# Designing a minibinder for an Actinomycetes PRD domain-containing protein

Target sequence: MDRLLAERLDIFERTGQAAPDICRFVRDELHALDAGGGAVTEDSAGTLVSHLLMALQRARDGAALSDFPADETVRAELEGHPDAVERARALAARARSVLGTGLPEQEVRFLALHLALLGQREATR

Starting binder: SGLNSTQKLEVLVKIVSLMLQAEIASKEAVKNADKNGLTPEEALKKTKAEYKKLIDAAAALLA

Folding the sequences together gives this model.
Amino acid sequence: MDRLLAERLDIFERTGQAAPDICRFVRDELHALDAGGGAVTEDSAGTLVSHLLMALQRARDGAALSDFPADETVRAELEGHPDAVERARALAARARSVLGTGLPEQEVRFLALHLALLGQREATR
Amino acid sequence: SGLNSTQKLEVLVKIVSLMLQAEIASKEAVKNADKNGLTPEEALKKTKAEYKKLIDAAAALLA
């Protein structure tokens, strides 16, 4: 795993922003993404990591993000990225299995955006 | 607009990130309001206004 990305995870765990089991789950997911041939670095995935940690912690706490102003744009854009949507749903299913916490549909769509962007960067490298 | 798919994804992800940052910053601003000479309401309003400008600027790129 990229050194800067690992430090980002350590900061979230050390500061208590995400529970240790959530941090471990996300760490394992990043290892799987990196093993799949993606360049998983601070530059490519730092925002994804912070979002996923916070989304899982928020879901555990029963909290939700404020209304998203571009929801229709997100839904429309994701119509072009069915593989990213499928990967996001699979990750959410693994989170439910491992952590006992699922992600709301809006959070699954946000994760799909991050995965679609990561896949675009891999394709154009 | 003139954005390609990758650029649209980048802007959408940026907006999502800014919303998350706004929530974190709002909690911190309220927690530190006394130290900064503000009421909790003043601190929250100031922080939300700052992030609203950033979110609106990012959203404008999608237009």

All structures and binding outcomes here are computed predictions, and none has been measured.

## Step 1. What does E10M do?

Prediction: The variant ranks about level with the starting design. Binder Glu10 lies against target Leu117 and forms a salt bridge with Arg121, whereas methionine only grazes Leu117. The bridge appears dispensable, and the starting design stays.

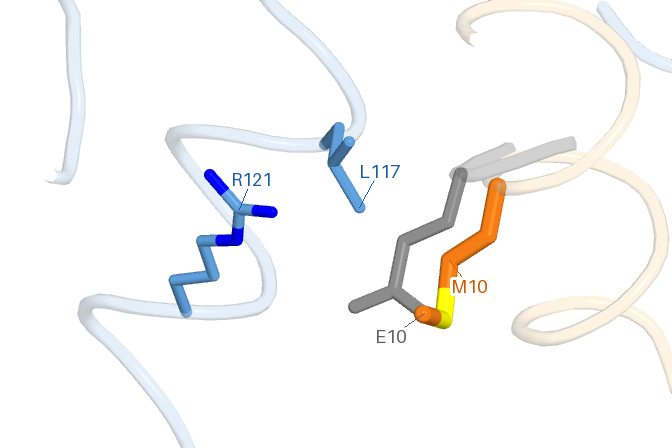
E10M near target Leu117 and Arg121, with the old side chain gray, the new one orange and target residues blue. Throughout, dashed lines are the polar contacts of just the one model drawn; a bond that most other predictions lack is treated as absent in the text.

## Step 2. How do V13I and I15P fare together?

Prediction: The pair is inferior by the score and is dropped. Binder Ile13 keeps valine's contacts with target Leu113, His114 and Leu117 and adds Phe110, while position 15 trades target Phe68 for Pro69. Proline lacks a backbone amide hydrogen and may disturb the binder's first helix, though neither substitution is tested alone.

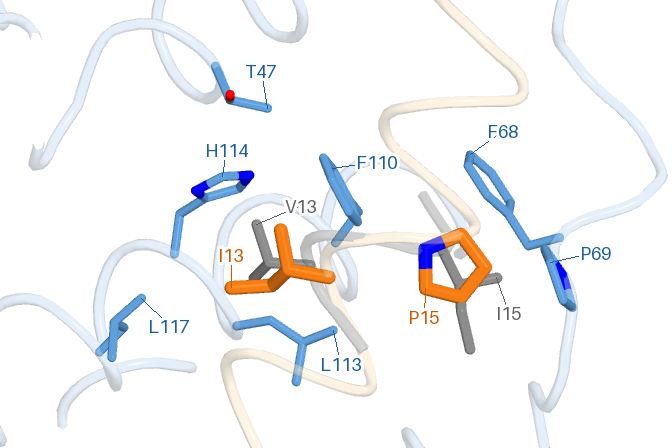
V13I and I15P with target Phe68, Pro69, Phe110, Leu113, His114 and Leu117.

## Step 3. What happens with L9H?

Prediction: It ranks far lower and is discarded. Binder Leu9 nestles among target Glu77, His81, Ala116, Leu117 and Gln120, but with histidine the binder cannot be placed reliably. A rigid, polar ring probably fits poorly in this partly nonpolar site.

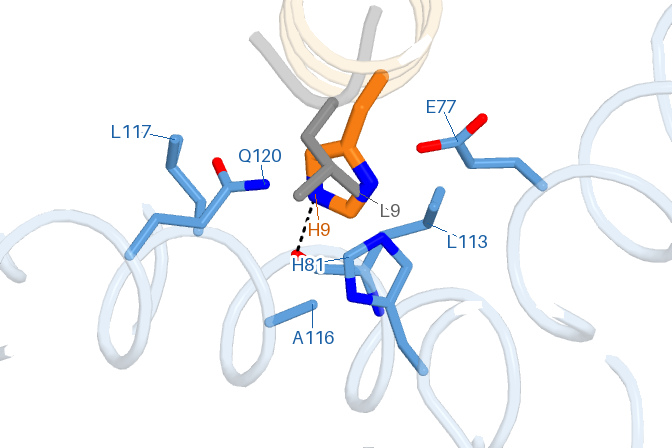
L9H amid target Glu77, His81, Ala116, Leu117 and Gln120.

## Step 4. What comes of V16S with S17I?

Prediction: This variant ranks lower and is not kept. Binder Val16 touches target Phe68 and Phe110; serine keeps Phe110 and hydrogen-bonds to His114, but loses Phe68. Binder Ile17 rests on target Thr47 and His114, where Ser17 only brushed Thr47. The new contacts may not repay the nonpolar bulk lost at position 16.

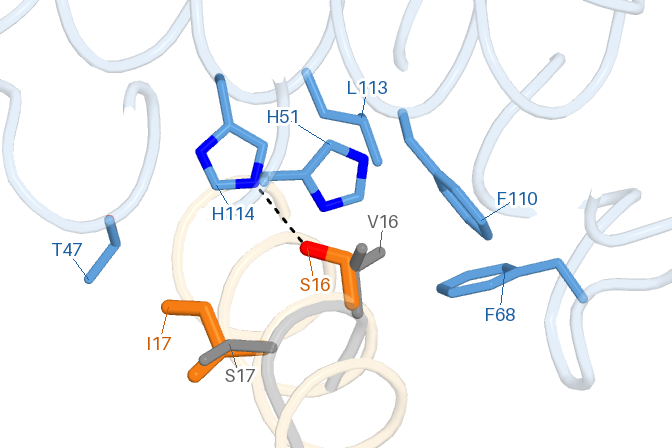
V16S and S17I near target Thr47, Phe68, Phe110 and His114.

## Step 5. How do M19D and L20Y compare?

Prediction: The ranking is essentially unchanged, so the starting design remains. Binder Met19 spans target loop residues Ser66, Phe68 and Pro69, while the shorter aspartate retains only Phe68. Binder Tyr20 keeps leucine's contact with target Met54 and also reaches Arg58. Loss and gain may offset each other.

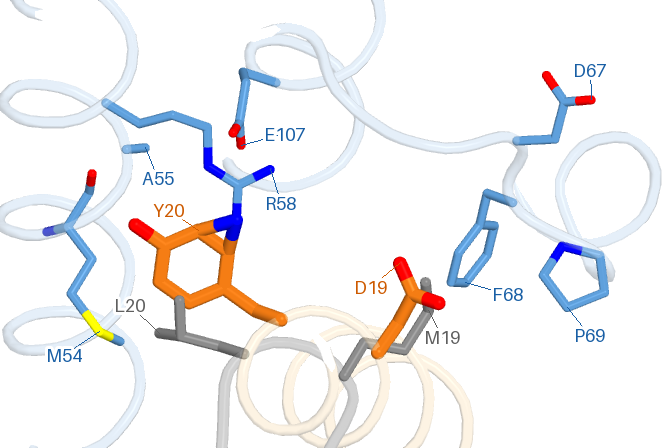
M19D and L20Y beside target Met54, Arg58, Phe68 and Pro69.

## Step 6. What do I15P and L20R do together?

Prediction: They are inferior by the score and are set aside. Binder position 15 again shifts from target Phe68 to Pro69. Binder Arg20 retains target Met54 and adds contact with Leu65, a hydrogen bond to His51 and a salt bridge with Glu107, but sits near the positive Arg58. Charge repulsion, the helical proline or both could be responsible.

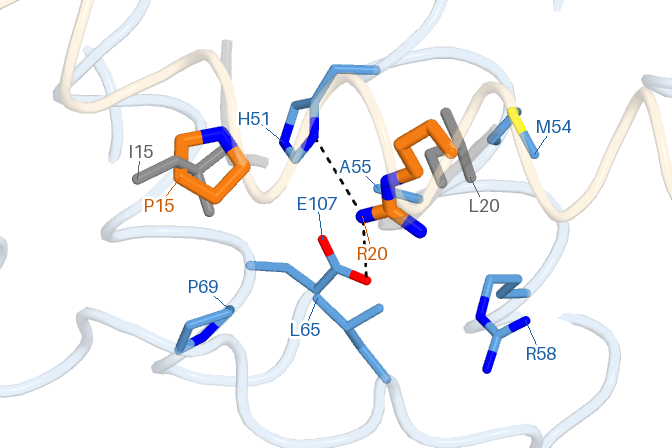
I15P and L20R with target His51, Met54, Arg58, Leu65, Pro69 and Glu107.

## Step 7. What about L20D with E23I?

Prediction: The pair ranks higher and becomes the best design so far. Binder Asp20 still touches target Met54, and adds a hydrogen bond to His51 and a salt bridge with Arg58. Binder Ile23 exchanges glutamate's hydrogen bonds to target Ser66 for nonpolar contact with Leu65. Complementing Arg58's charge plausibly helps, but this step cannot separate the substitutions.

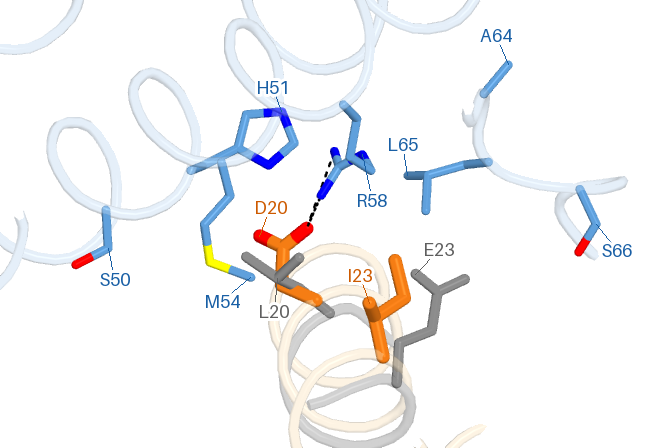
L20D and E23I near target His51, Met54, Arg58, Leu65 and Ser66.

## Step 8. What is the effect of V30I?

Prediction: It ties, roughly, with the best design so far and is not adopted. Neither valine nor isoleucine at binder position 30 touches the target consistently, which probably explains the indifference.

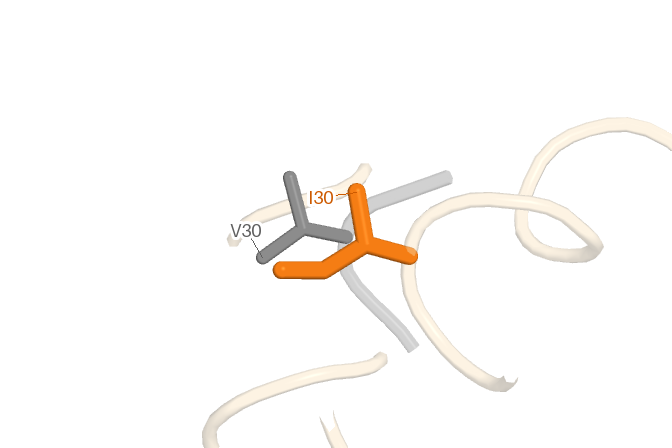
V30I, with no target residue close enough to draw.

## Step 9. How does I24L fare?

Prediction: The rank hardly moves, and binder Ile24 stays. Both side chains lean on target Met54, suggesting that this contact accepts either branching pattern.

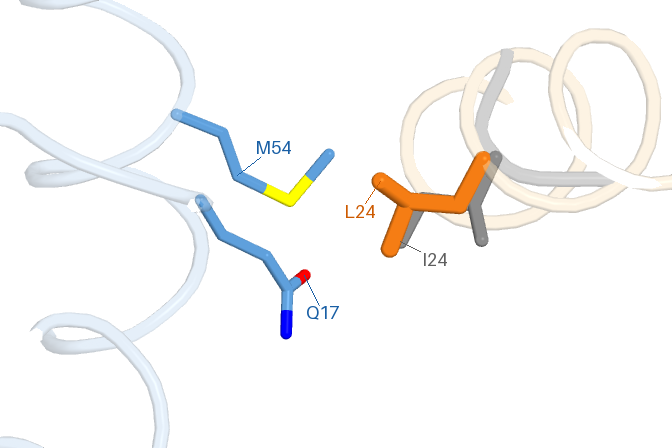
I24L beside target Gln17 and Met54.

## Step 10. What does T6I do?

Prediction: The variant is comparable by the score and is not retained. Binder Thr6 hydrogen-bonds to target Gln120, whereas isoleucine simply rests against it. Binder Ser5 also loses its hydrogen bond to target His81, so neither bond seems essential.

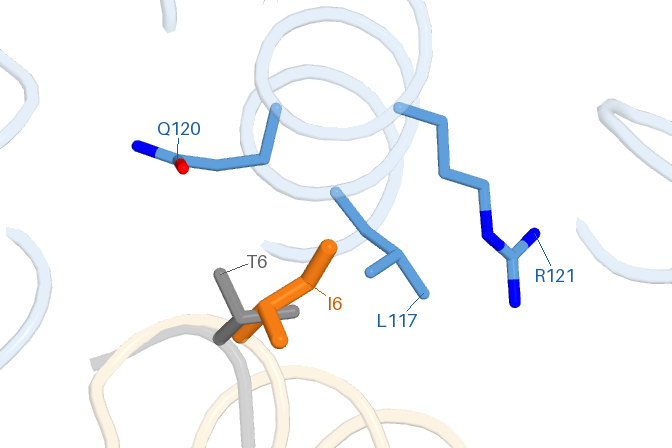
T6I near target Leu117, Gln120 and Arg121.

## Step 11. What happens with D20L?

Prediction: This reversal ranks lower, so binder Asp20 stays. Leucine touches target Leu65 but gives up aspartate's contacts with His51, Met54 and Arg58, and binder Val16 loses touch with target His51 and His114. Since binder Ile23 is unchanged, this isolates a benefit of Asp20, probably from its salt bridge and hydrogen bond.

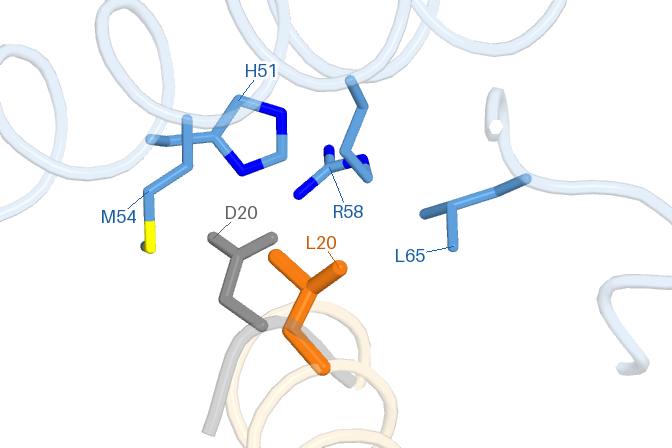
D20L with target His51, Met54, Arg58 and Leu65.

## Step 12. How does T6N compare?

Prediction: It is about equal by the score, and binder Thr6 remains. Asparagine preserves the hydrogen bond to target Gln120 and also lies against that residue. Position 6 evidently tolerates both polar and nonpolar side chains.

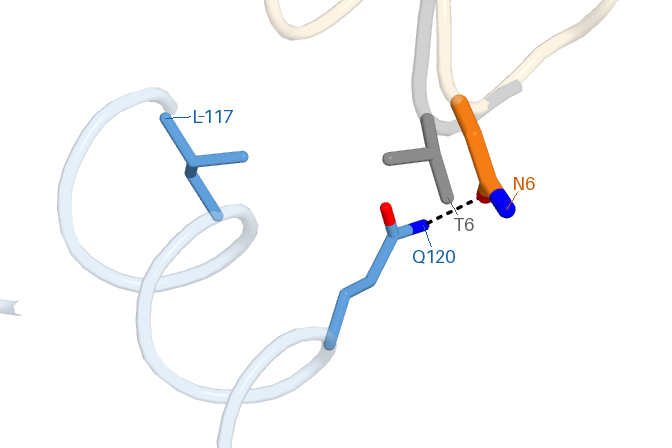
T6N beside target Leu117 and Gln120.

## Step 13. What comes of I15V with V16N?

Prediction: The combination is inferior by the score and is dropped. Shortening binder Ile15 to valine keeps target Phe68 but loses Pro69. Binder Val16 contacts target His51, Phe68, Phe110 and His114; asparagine hydrogen-bonds to both histidines and keeps Phe110, but loses Phe68. As in step 4, a polar residue may suit this aromatic pocket poorly, although the second substitution again clouds the cause.

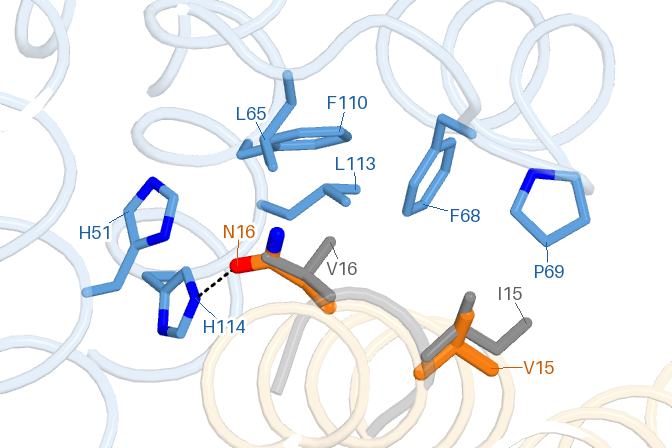
I15V and V16N near target His51, Phe68, Pro69, Phe110 and His114.

## Step 14. How do L9E and D20L fare together?

Prediction: They rank far lower and are discarded. No trustworthy binding arrangement emerges to replace binder Leu9's fit against target Glu77, Leu113, Ala116, Leu117 and Gln120, or binder Asp20's bonds to target His51 and Arg58. D20L alone costs less, which implicates L9E, perhaps because it puts a negative charge among nonpolar residues and near target Glu77.

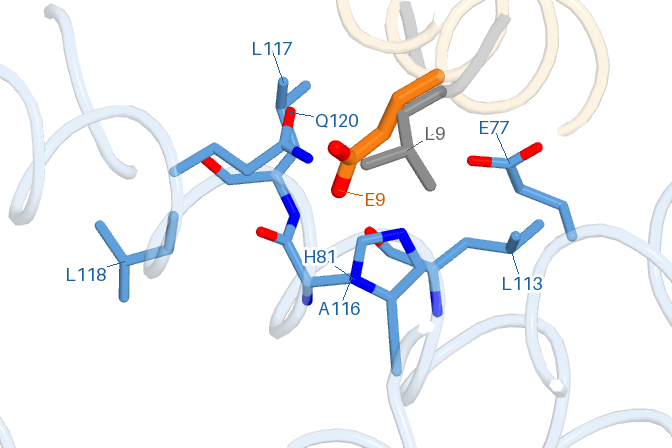
L9E laid onto the earlier design's pose, amid target Glu77, Leu113, Ala116, Leu117 and Gln120.

## Step 15. What is the effect of V16I?

Prediction: The variant is superior by the score and becomes the best design so far. Binder Ile16 touches the same target residues as valine: His51, Phe68, Phe110 and His114. Its extra carbon may fill the space between these rings more snugly. Binder Ala59 also gains contact with target Pro69.

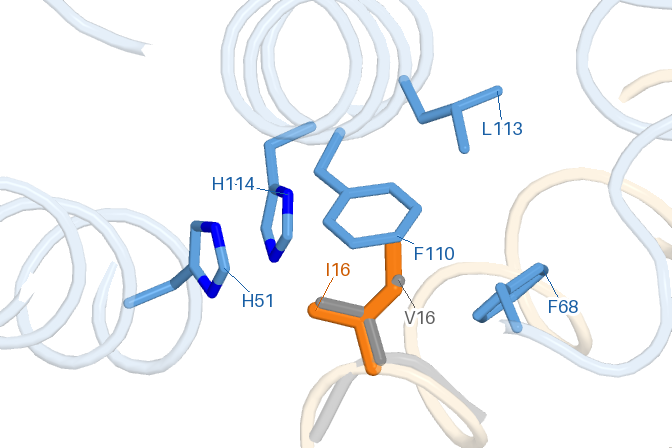
V16I among target His51, Phe68, Phe110 and His114.

## Step 16. What do L9I and I15M do together?

Prediction: The rank stays about the same, and neither is carried forward. Compared with leucine, binder Ile9 keeps target Glu77 and Leu113 and adds His81, but loses Ala116, Leu117 and Gln120. Binder Met15 preserves isoleucine's contacts with target Phe68 and Pro69. Both positions remain nonpolar, which may explain the tolerance.

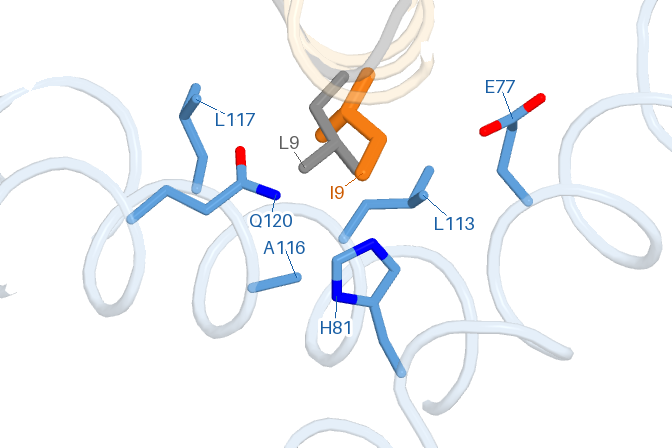
L9I with target Glu77, His81, Leu113, Ala116, Leu117 and Gln120.

## The final design

The overall best is the step 15 design, carrying V16I, L20D and E23I. It ranks far higher than the start, and its interface is predicted with confidence.

Final binder: SGLNSTQKLEVLVKIISLMDQAIIASKEAVKNADKNGLTPEEALKKTKAEYKKLIDAAAALLA

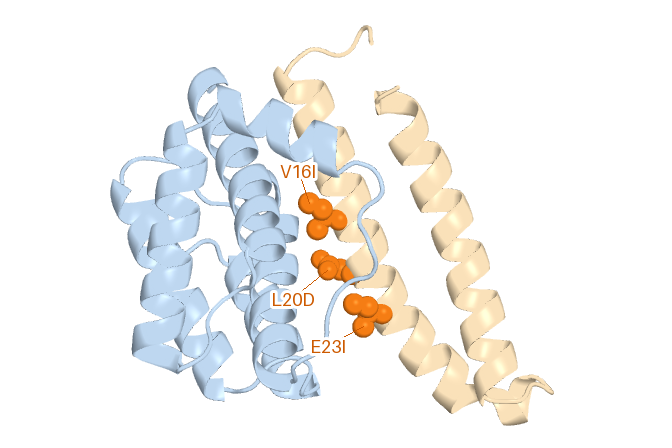
The final complex, with the target pale blue, the binder pale orange and side chains that differ from the start shown as orange spheres.

## What this target wants from a binder

The predictions favor a binder whose first helix presents a largely nonpolar face. Binder Leu9, Leu12 and Val13 cover the target surface around Leu113, Leu117 and Glu77. Binder Ile15 and Met19 meet the target loop around Phe68, supported by second-helix Ile55 and Ala59 against target Pro69.

The clearest predicted preferences are an aliphatic side chain at binder position 9, isoleucine over valine in the aromatic pocket at 16, and aspartate at 20, facing target His51 and Arg58. Binder Ile23 has no demonstrated benefit of its own, while positions 6, 10, 24 and 30 tolerate the substitutions tried.

The predictions argue against histidine or glutamate at binder position 9. Proline at 15, serine or asparagine at 16 and arginine at 20 also look best avoided, though each is tested only alongside another substitution.